Minibinder design against a SnoaL-like protein from Bacteroidota

Target sequence: MNQSAYKISSEREIENLIARYTHLLDKGDLAGVGALFAHGRIGSLGAYTDGADIESMLRSNLQIYSNGTPQTAHVTTNTTIHINEDDSSATAKSYLIIYQQDTERSFPLQAIMTGTYDDIFVRIDGKWQFKERSLSMGFAGDLSHHANPDGPSAKILNDNG

Starting binder sequence: MERIKEITLERFIEYVGSDNPSAIASQFLQVKFYLLMIRGALSATVELDEEKNIVRITYETAD

In silico complex, binder last:
């Protein structure tokens, strides 16, 4: 009979969720990103996308290159975590920097944006999960290679009637 | 310079591809983000005019 593996701390589980978001997104696994929010939502400025719609929202608004990725590296750092006294809810605040490169189109490796995440987590059946991720935009670089030029926002703004 | 774009809510929803209120609200934010971060607008608002059933997009450009 094998002994149970060591349990990792709630803080480590939450750090792993935060890291997993970036790993899934940067490899283009948008369905996987949606699954992280199966019981939650992601948004900014009070407007949120529920977990069931996150994959389609990302796919329509992000440029996915021929290799299946957005060609980004999302870096999350300076993370503070607070586990509430009920040991079933938590918050975190992190810095975000997004780097991108597209050498085929003369877009050198550069930071395209900074921001912060304000995250809320809940523990369901002993497992921590995202309840909410809120992005606050910081400094903007050149985002034109990241936004989908044929996405809904561009179409809405170009609508002739 | 101030610019104004108006589109019916029905046509806005057609571009979103969903009548889910969450998806519609998210697209308001995405349009605002696109104007500010992609098109370089100095300011942007995206509002629903419920009486006219129109989405009004107001933004300021440098020139």
């Amino acid at each position: 009979m094998n002994q149970s593996a060591y349990k990792i701390s709630s803080e480590r589980e939450i750090e792993n969720l935060i890291a997993r978001y970036t790993h899934l997104l940067d490899k283009g696994d948008l369905a996987g990103v949606g699954a992280l929010f199966a019981h939650g939502r992601i948004g900014s400025l009070g407007a949120y996308t529920d977990g069931a719609d996150i994959e389609s929202m990302l796919r329509s608004n992000l440029q996915i290159y021929s290799n299946g990725t957005p060609q980004t590296a999302h870096v999350t750092t300076n993370t503070t975590i607070h586990i509430n006294e009920d040991d079933s809810s938590a918050t975190a605040k992190s810095y975000l920097i997004i780097y991108q490169q597209d050498t085929e189109r003369s877009f050198p490796l550069q930071a395209i944006m900074t921001g912060t995440y304000d995250d809320i987590f809940v523990r369901i059946d002993g497992k921590w999960q995202f309840k909410e991720r809120s992005l606050s935009m910081g400094f903007a670089g050149d985002l034109s290679h990241h936004a989908n030029p044929d996405g809904p926002s561009a179409k809405i703004l170009n609508d002739n009637g | 310079m101030e610019r104004i774009k108006e589109i019916t809510l029905e046509r806005f929803i057609e571009y979103v591809g969903s009548d889910n209120p969450s998806a519609i609200a998210s697209q308001f934010l995405q349009v605002k983000f696109y104007l500010l971060m992609i098109r370089g607008a100095l300011s942007a608002t995206v509002e629903l005019d419920e009486e006219k059933n129109i989405v009004r997009i107001t933004y300021e450009t440098a020139d």

All structures and effects on binding described here were computed, and none was measured.

1. Arginine in place of Ser22 and lysine in place of Arg39, both in the binder's second helix, were disfavored by the calculation relative to the starting design. Ser22 had hydrogen-bonded to the backbone of target Tyr48 and Asp50, while the much longer arginine found no lasting partner. Arg39 had rested against target Leu157 and hydrogen-bonded to Asn158, but the lysine only grazed target Leu143 and Ala147 as the binder shifted. Either mutation could have been responsible.

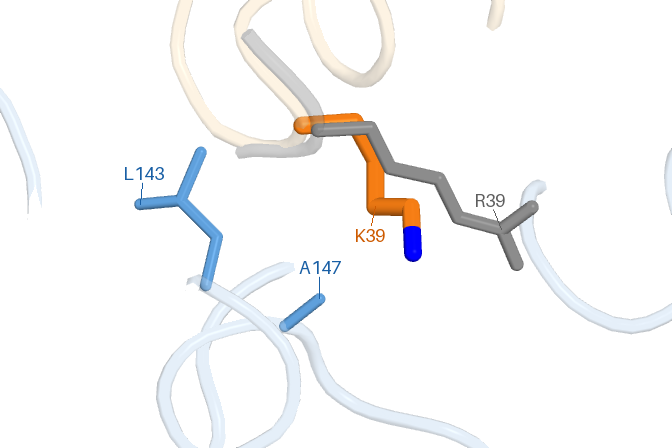
Lysine (orange) in place of Arg39 (gray), with target Leu143 and Ala147 (blue) and the old binder overlaid on the new pose. Dashes in these pictures mark polar contacts in a single prediction; the description keeps to bonds found in a majority of the models.

2. With glutamine in place of Ile57, in its third strand, the binder was predicted to bind far worse. The isoleucine had made a nonpolar contact with target Leu157. The variant could not be placed reliably on the target, so its contacts are unknown, but a polar amide probably suited this hydrophobic spot poorly.

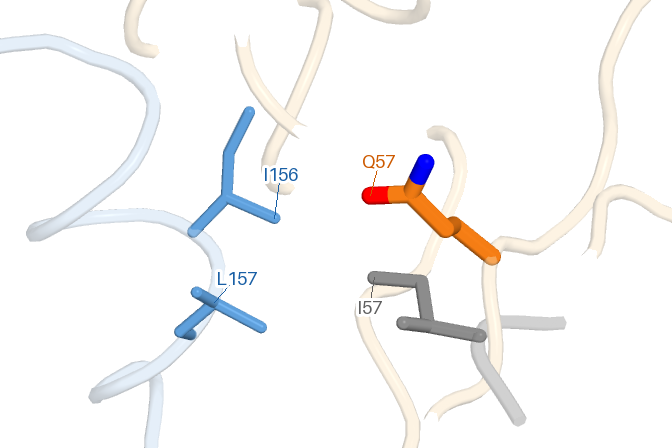
Glutamine in place of Ile57, with the variant overlaid on the earlier pose beside target Ile156 and Leu157.

3. Histidine in place of Met37, in the binder's second helix, was strongly favored by the calculation, and the variant became the best design so far. Methionine had touched target Met137 and Leu143, and the histidine reached Ala140 as well. Binder Ser22 lost its hydrogen bond to the backbone of target Asp50, and binder Phe33 parted from target Met137. A compact ring may fit here better than a flexible chain, although these modest contact changes do not explain so large a gain.

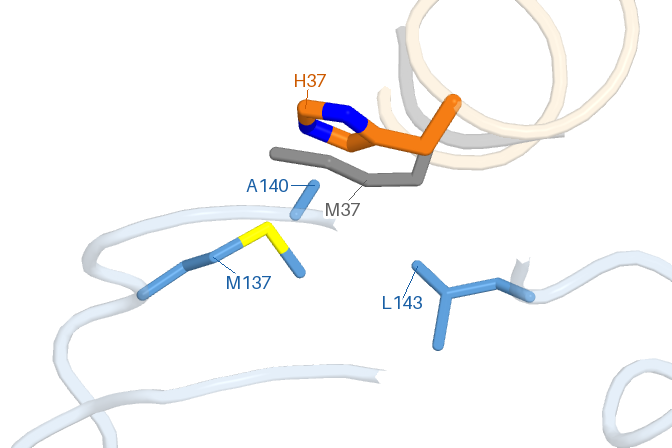
Histidine in place of Met37, with target Met137, Ala140 and Leu143.

4. Leucine in place of Arg39, in the second helix of the new His37 design, had a strongly negative predicted effect. Leucine could not reproduce the arginine's hydrogen bond to target Asn158, and it only brushed target Met137, Leu143, Ala147 and Leu157. The binder moved, losing hydrogen bonds from its Asn20 and Ser26 to target Asp53 and Thr49. This suggested that the arginine helped hold it in position.

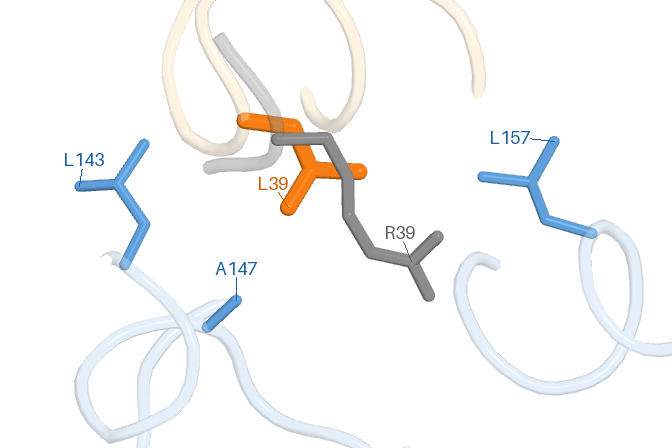
Leucine in place of Arg39, with target Leu143, Ala147 and Leu157 and the old binder overlaid on the new pose.

5. A variant with histidine in place of Lys5, in the first strand, and glutamate in place of Tyr34, in the second helix, was predicted to bind worse. Histidine stayed against target Leu157 but left Asp159, hydrogen-bonding to the backbone of Ile156 instead. Glutamate kept the tyrosine's contacts with target Ser153 and Leu157 and lost those with Ala147 and Ala154. A carboxylate is a plausible mismatch for those alanines, though its effect was not isolated.

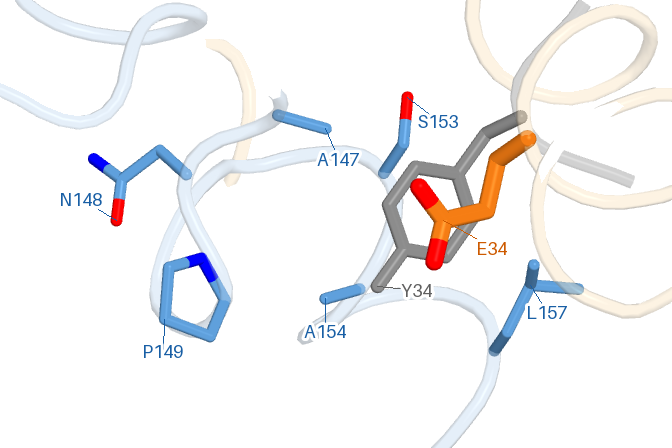
Glutamate in place of Tyr34, with target residues including Ala147, Ser153, Ala154 and Leu157.

6. Glycine in place of Ala25, in the binder's second helix, left predicted binding about the same and was not kept. Both residues made only glancing contact with target Ala47, so the methyl group apparently contributed little. A new hydrogen bond between binder Gln27 and target Asn61 brought no evident benefit.

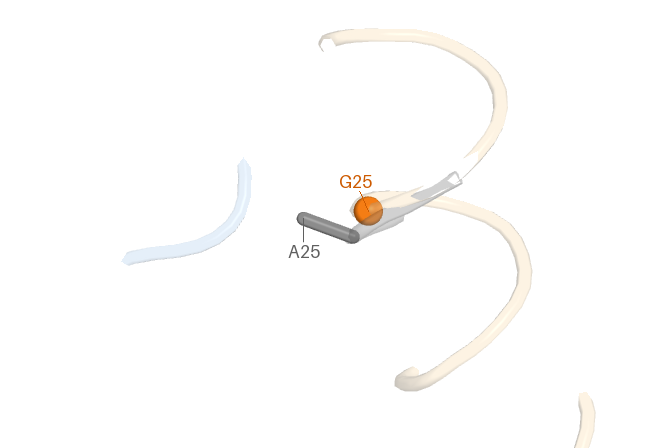
Glycine in place of Ala25, with no target residue near enough to be drawn.

7. The predicted effect of tryptophan in place of both Lys5 and Arg39 was negative. Binder Trp5 lay against target Ile156, Leu157, Asn160 and Gly161, and binder Trp39 against Leu157 and Gly161. The original hydrogen bonds to target Asn158 and the Asp159 backbone disappeared, as did the salt bridge from binder Arg11 to Asp159. The added aromatic surface seemingly did not make up for these polar interactions.

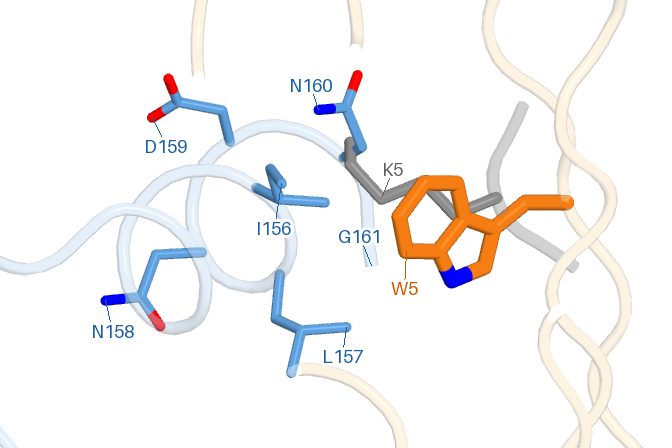
Tryptophan in place of Lys5, with the target stretch from Ile156 to Gly161.

8. Leucine in place of Tyr34, together with lysine in place of Arg39, was strongly disfavored by the calculation. The smaller leucine still met target Ser153, Ala154 and Leu157 but no longer reached Ala147. Lysine touched target Leu157 without hydrogen-bonding to Asn158. Keeping a hydrophobic group and a positive charge at these positions was therefore not enough, though the loss could not be assigned to one mutation.

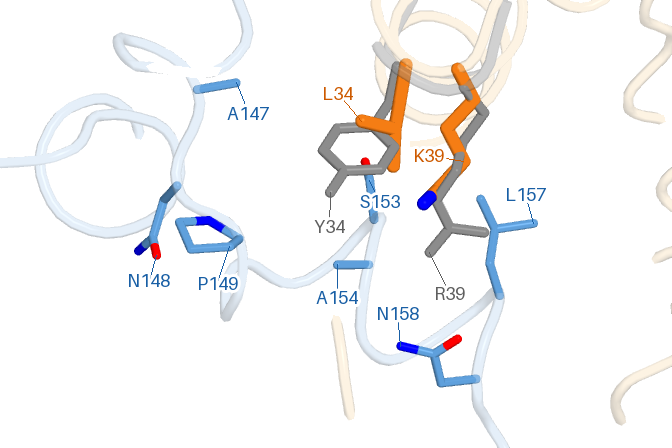
Leucine in place of Tyr34 and lysine in place of Arg39, with target residues including Ala147, Leu157 and Asn158.

9. With tryptophan in place of Tyr15, in the first helix, and tyrosine in place of Leu35, in the second, the binder was predicted to bind much worse. Tyr15 had lain along target Lys155 and Ile156 and hydrogen-bonded to Asp159. In an altered pose, the tryptophan bonded to the backbone of target Leu45 instead. Tyr35 kept the leucine's contact with target Leu157 and added a hydrogen bond to its backbone. Binder Lys5, Ile7 and Arg11 all lost packing against target Asp159, so the bulkier pair may have pushed the binder out of register.

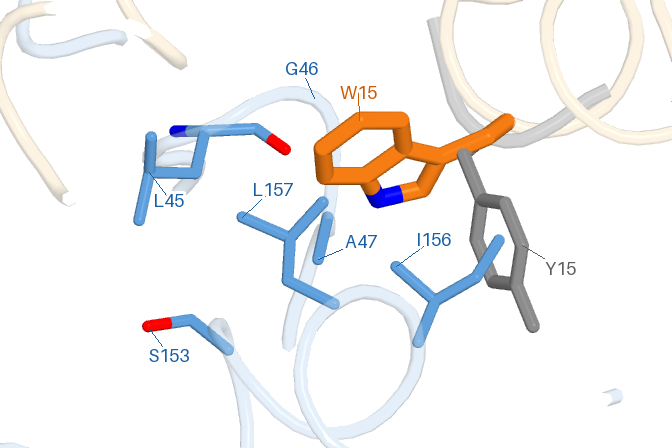
Tryptophan in place of Tyr15, with target residues including Leu45, Gly46, Ile156 and Leu157 and the old binder overlaid on the new pose.

10. Threonine in place of Gln27, in the binder's second helix, had a large negative predicted effect. Glutamine had leaned on target Pro152 and hydrogen-bonded to Ser153, at the start of a target helix. Threonine did neither and merely skimmed target Ile156. Although also polar, it was probably too short to reach the same partners.

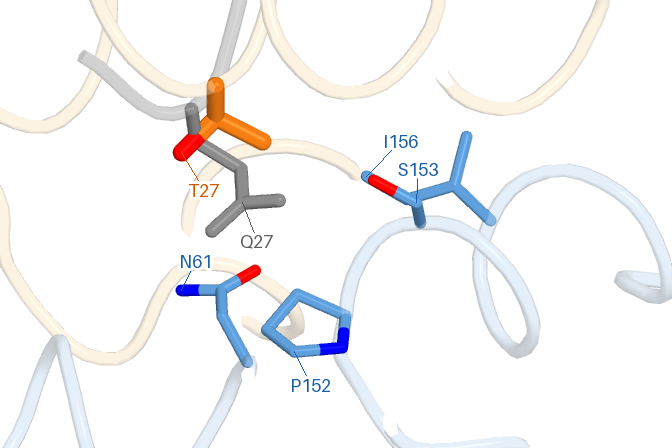
Threonine in place of Gln27, with target Asn61, Pro152, Ser153 and Ile156.

11. The calculation favored lysine in place of Ala25 combined with isoleucine in place of Leu36, and both second-helix mutations entered the best design so far. Where alanine had hardly reached target Ala47, lysine settled against it and hydrogen-bonded to the backbone of target Gly46. Neither residue at binder position 36 made a persistent target contact. The lysine's longer reach is the likelier source of the gain, but it was not tested alone.

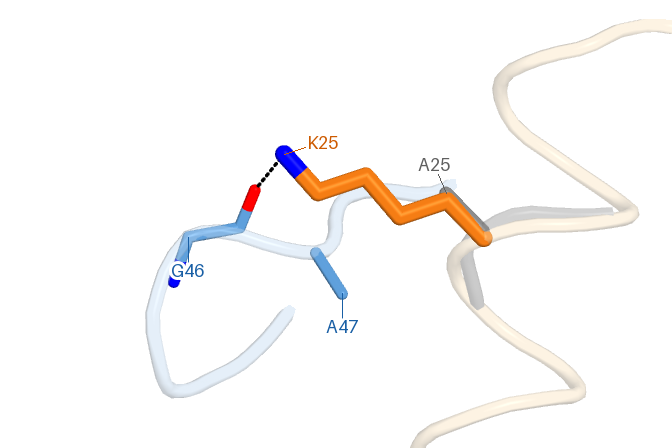
Lysine in place of Ala25, with target Gly46 and Ala47.

12. Arginine in place of Leu29 and valine in place of Ile38, both in the second helix, gave a variant predicted to bind far worse. Leu29 had covered target Ser44, Leu45 and Ala47, whereas arginine hydrogen-bonded to Ser44, kept Ala47 and lost Leu45. The shorter valine retained target Ser144 and Ala147 but lost Leu143. Each mutation thus removed a contact with a target leucine, and poorer hydrophobic packing at either site could account for the result.

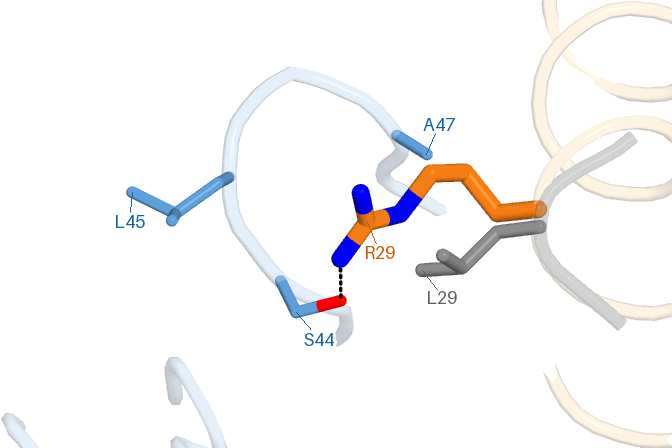
Arginine in place of Leu29, with target Ser44, Leu45 and Ala47.

13. Methionine in place of His37, a return to the binder's starting residue, was strongly disfavored by the calculation. Both side chains touched target Met137 and Leu143, and in this comparison it was methionine that also reached Ala140. The preference for histidine agreed with trial 3, but the Ala140 contact could not explain it. The ring's shape or polarity may have mattered more.

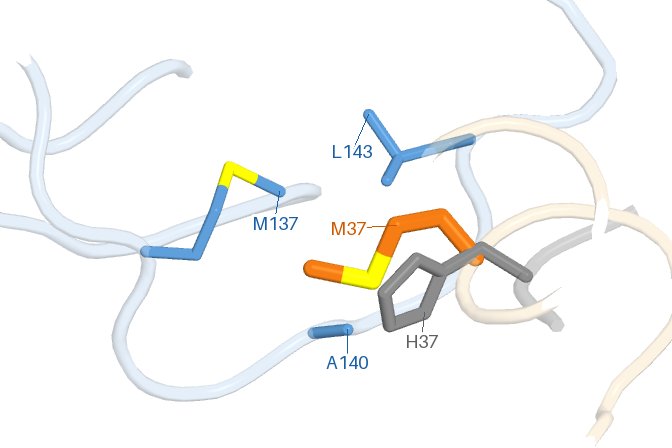
Methionine in place of His37, with target Met137, Ala140 and Leu143.

14. The predicted effect of serine in place of Asn20, in a binder loop, was about neutral, and the mutation was not carried forward. Asparagine had hydrogen-bonded to target Asp53, which the shorter serine scarcely reached. That bond appeared dispensable.

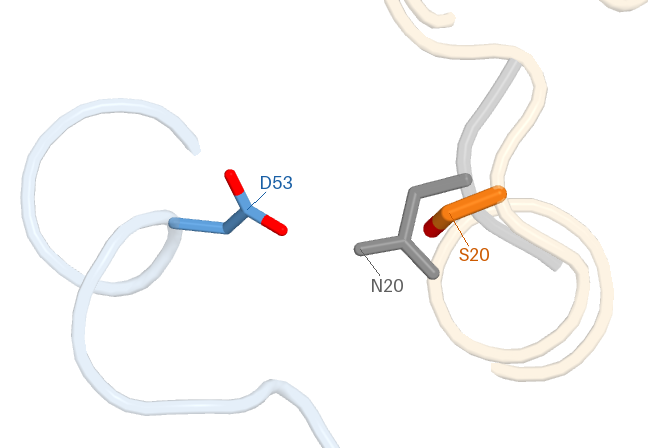
Serine in place of Asn20, with target Asp53.

15. Valine in place of Ser26 and leucine in place of Phe33, both in the second helix, had a positive predicted effect and gave a new best design so far. Valine exchanged the serine's hydrogen bond to target Thr49 for packing against Ala47 and Tyr48 on the same strand. Phe33 had touched target Leu45, while its replacement had no consistent partner. The bond from binder Asn20 to target Asp53 also lapsed. Nonpolar contact with the strand may have outweighed these losses, although the mutations were not separated.

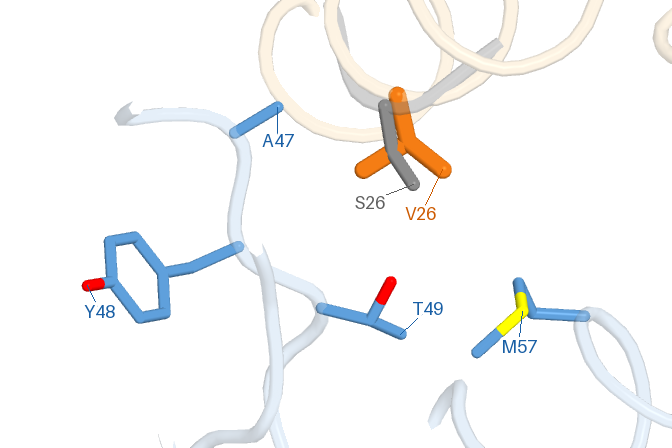
Valine in place of Ser26, with target Ala47, Tyr48, Thr49 and Met57.

16. The updated binder was predicted to bind worse with leucine in place of both Tyr34 and Arg39. Leu34 again fell short of target Ala147, and Leu39 gave up the hydrogen bond to target Asn158 for a faint contact with Leu157. Binder Ile38 also lost target Ala147, and the backbone of binder Gln30 lost its bond to target Ser153. The pattern resembled trials 4 and 8, though the penalty was smaller.

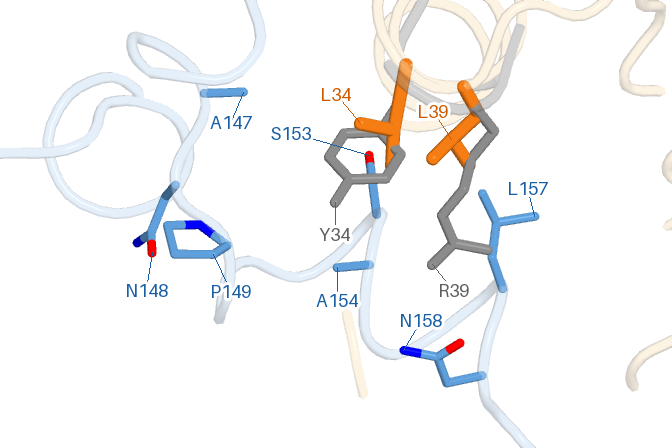
Leucine in place of both Tyr34 and Arg39, with target residues including Ala147, Ser153, Leu157 and Asn158.

17. Lysine in place of Arg11, in the first helix, with phenylalanine in place of Tyr34, was neither clearly favored nor disfavored, and the pair was not kept. Lysine still touched target Asp159 but without the salt bridge. Phenylalanine preserved the tyrosine's contacts with target Ala147, Ser153, Ala154 and Leu157. Unless opposite effects cancelled, neither the salt bridge nor the tyrosine hydroxyl was essential.

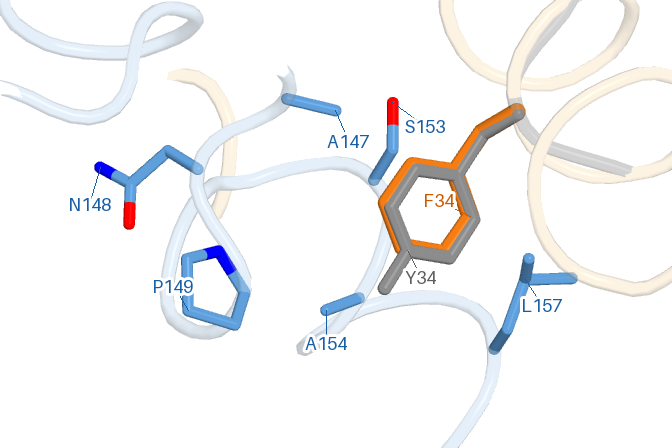
Phenylalanine in place of Tyr34, with target residues including Ala147, Ser153, Ala154 and Leu157.

18. Arginine in place of Tyr34 and leucine in place of Ile38 made little difference to predicted binding, so the best design so far stood. Both positions lost target Ala147, but leucine held on to target Leu143 and Ser144. Arginine lay along target Ser153, Ala154 and Leu157 and hydrogen-bonded to Ser153 and the Asn148 backbone. Its long stem and polar tip may together have compensated for the missing ring.

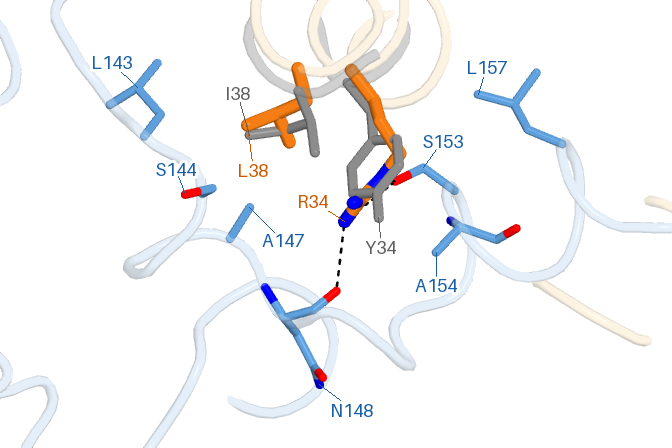
Arginine in place of Tyr34 and leucine in place of Ile38, with target residues including Leu143, Ser144, Asn148 and Ser153.

The best design overall came from trial 15 and was predicted, with a confidently modelled interface, to bind far better than the start. It carried lysine in place of Ala25, valine in place of Ser26, leucine in place of Phe33, isoleucine in place of Leu36 and histidine in place of Met37.

Final binder sequence: MERIKEITLERFIEYVGSDNPSAIKVQFLQVKLYLIHIRGALSATVELDEEKNIVRITYETAD

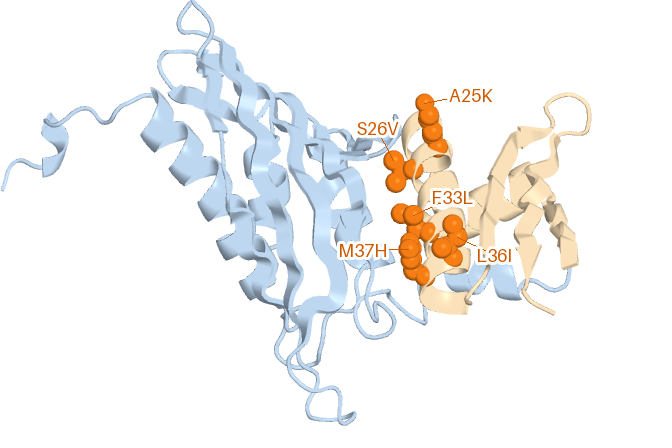
The final complex, with the target in pale blue, the binder in pale orange and the side chains that differ from the start as orange spheres.

The predictions favored a binder that surrounds target Ile156 and Leu157 with nonpolar side chains, here Phe12, Val31, Leu35 and Ile57. Around them, binder Gln27 hydrogen-bonded to target Ser153, binder Arg39 to target Asn158, and binder Lys5 and Tyr15 to target Asp159. Single mutations gave the clearest support to a long polar side chain at binder position 27, arginine at 39, a hydrophobic residue at 57, and histidine over methionine at 37, facing target Met137 and Leu143.

Paired mutations pointed, less directly, to lysine at binder position 25, valine at 26 and leucine at 29 along target Ser44 to Tyr48. They also suggested an aromatic ring or arginine at binder position 34, and an aliphatic residue at 38 long enough to reach target Leu143. The calculation disfavored threonine at binder position 27, leucine at 39 and glutamine at 57, as well as pairs that put leucine or glutamate at 34 or larger aromatic groups at 5 and 39 or at 15 and 35. Every variant that gave up Arg39 was predicted to bind worse.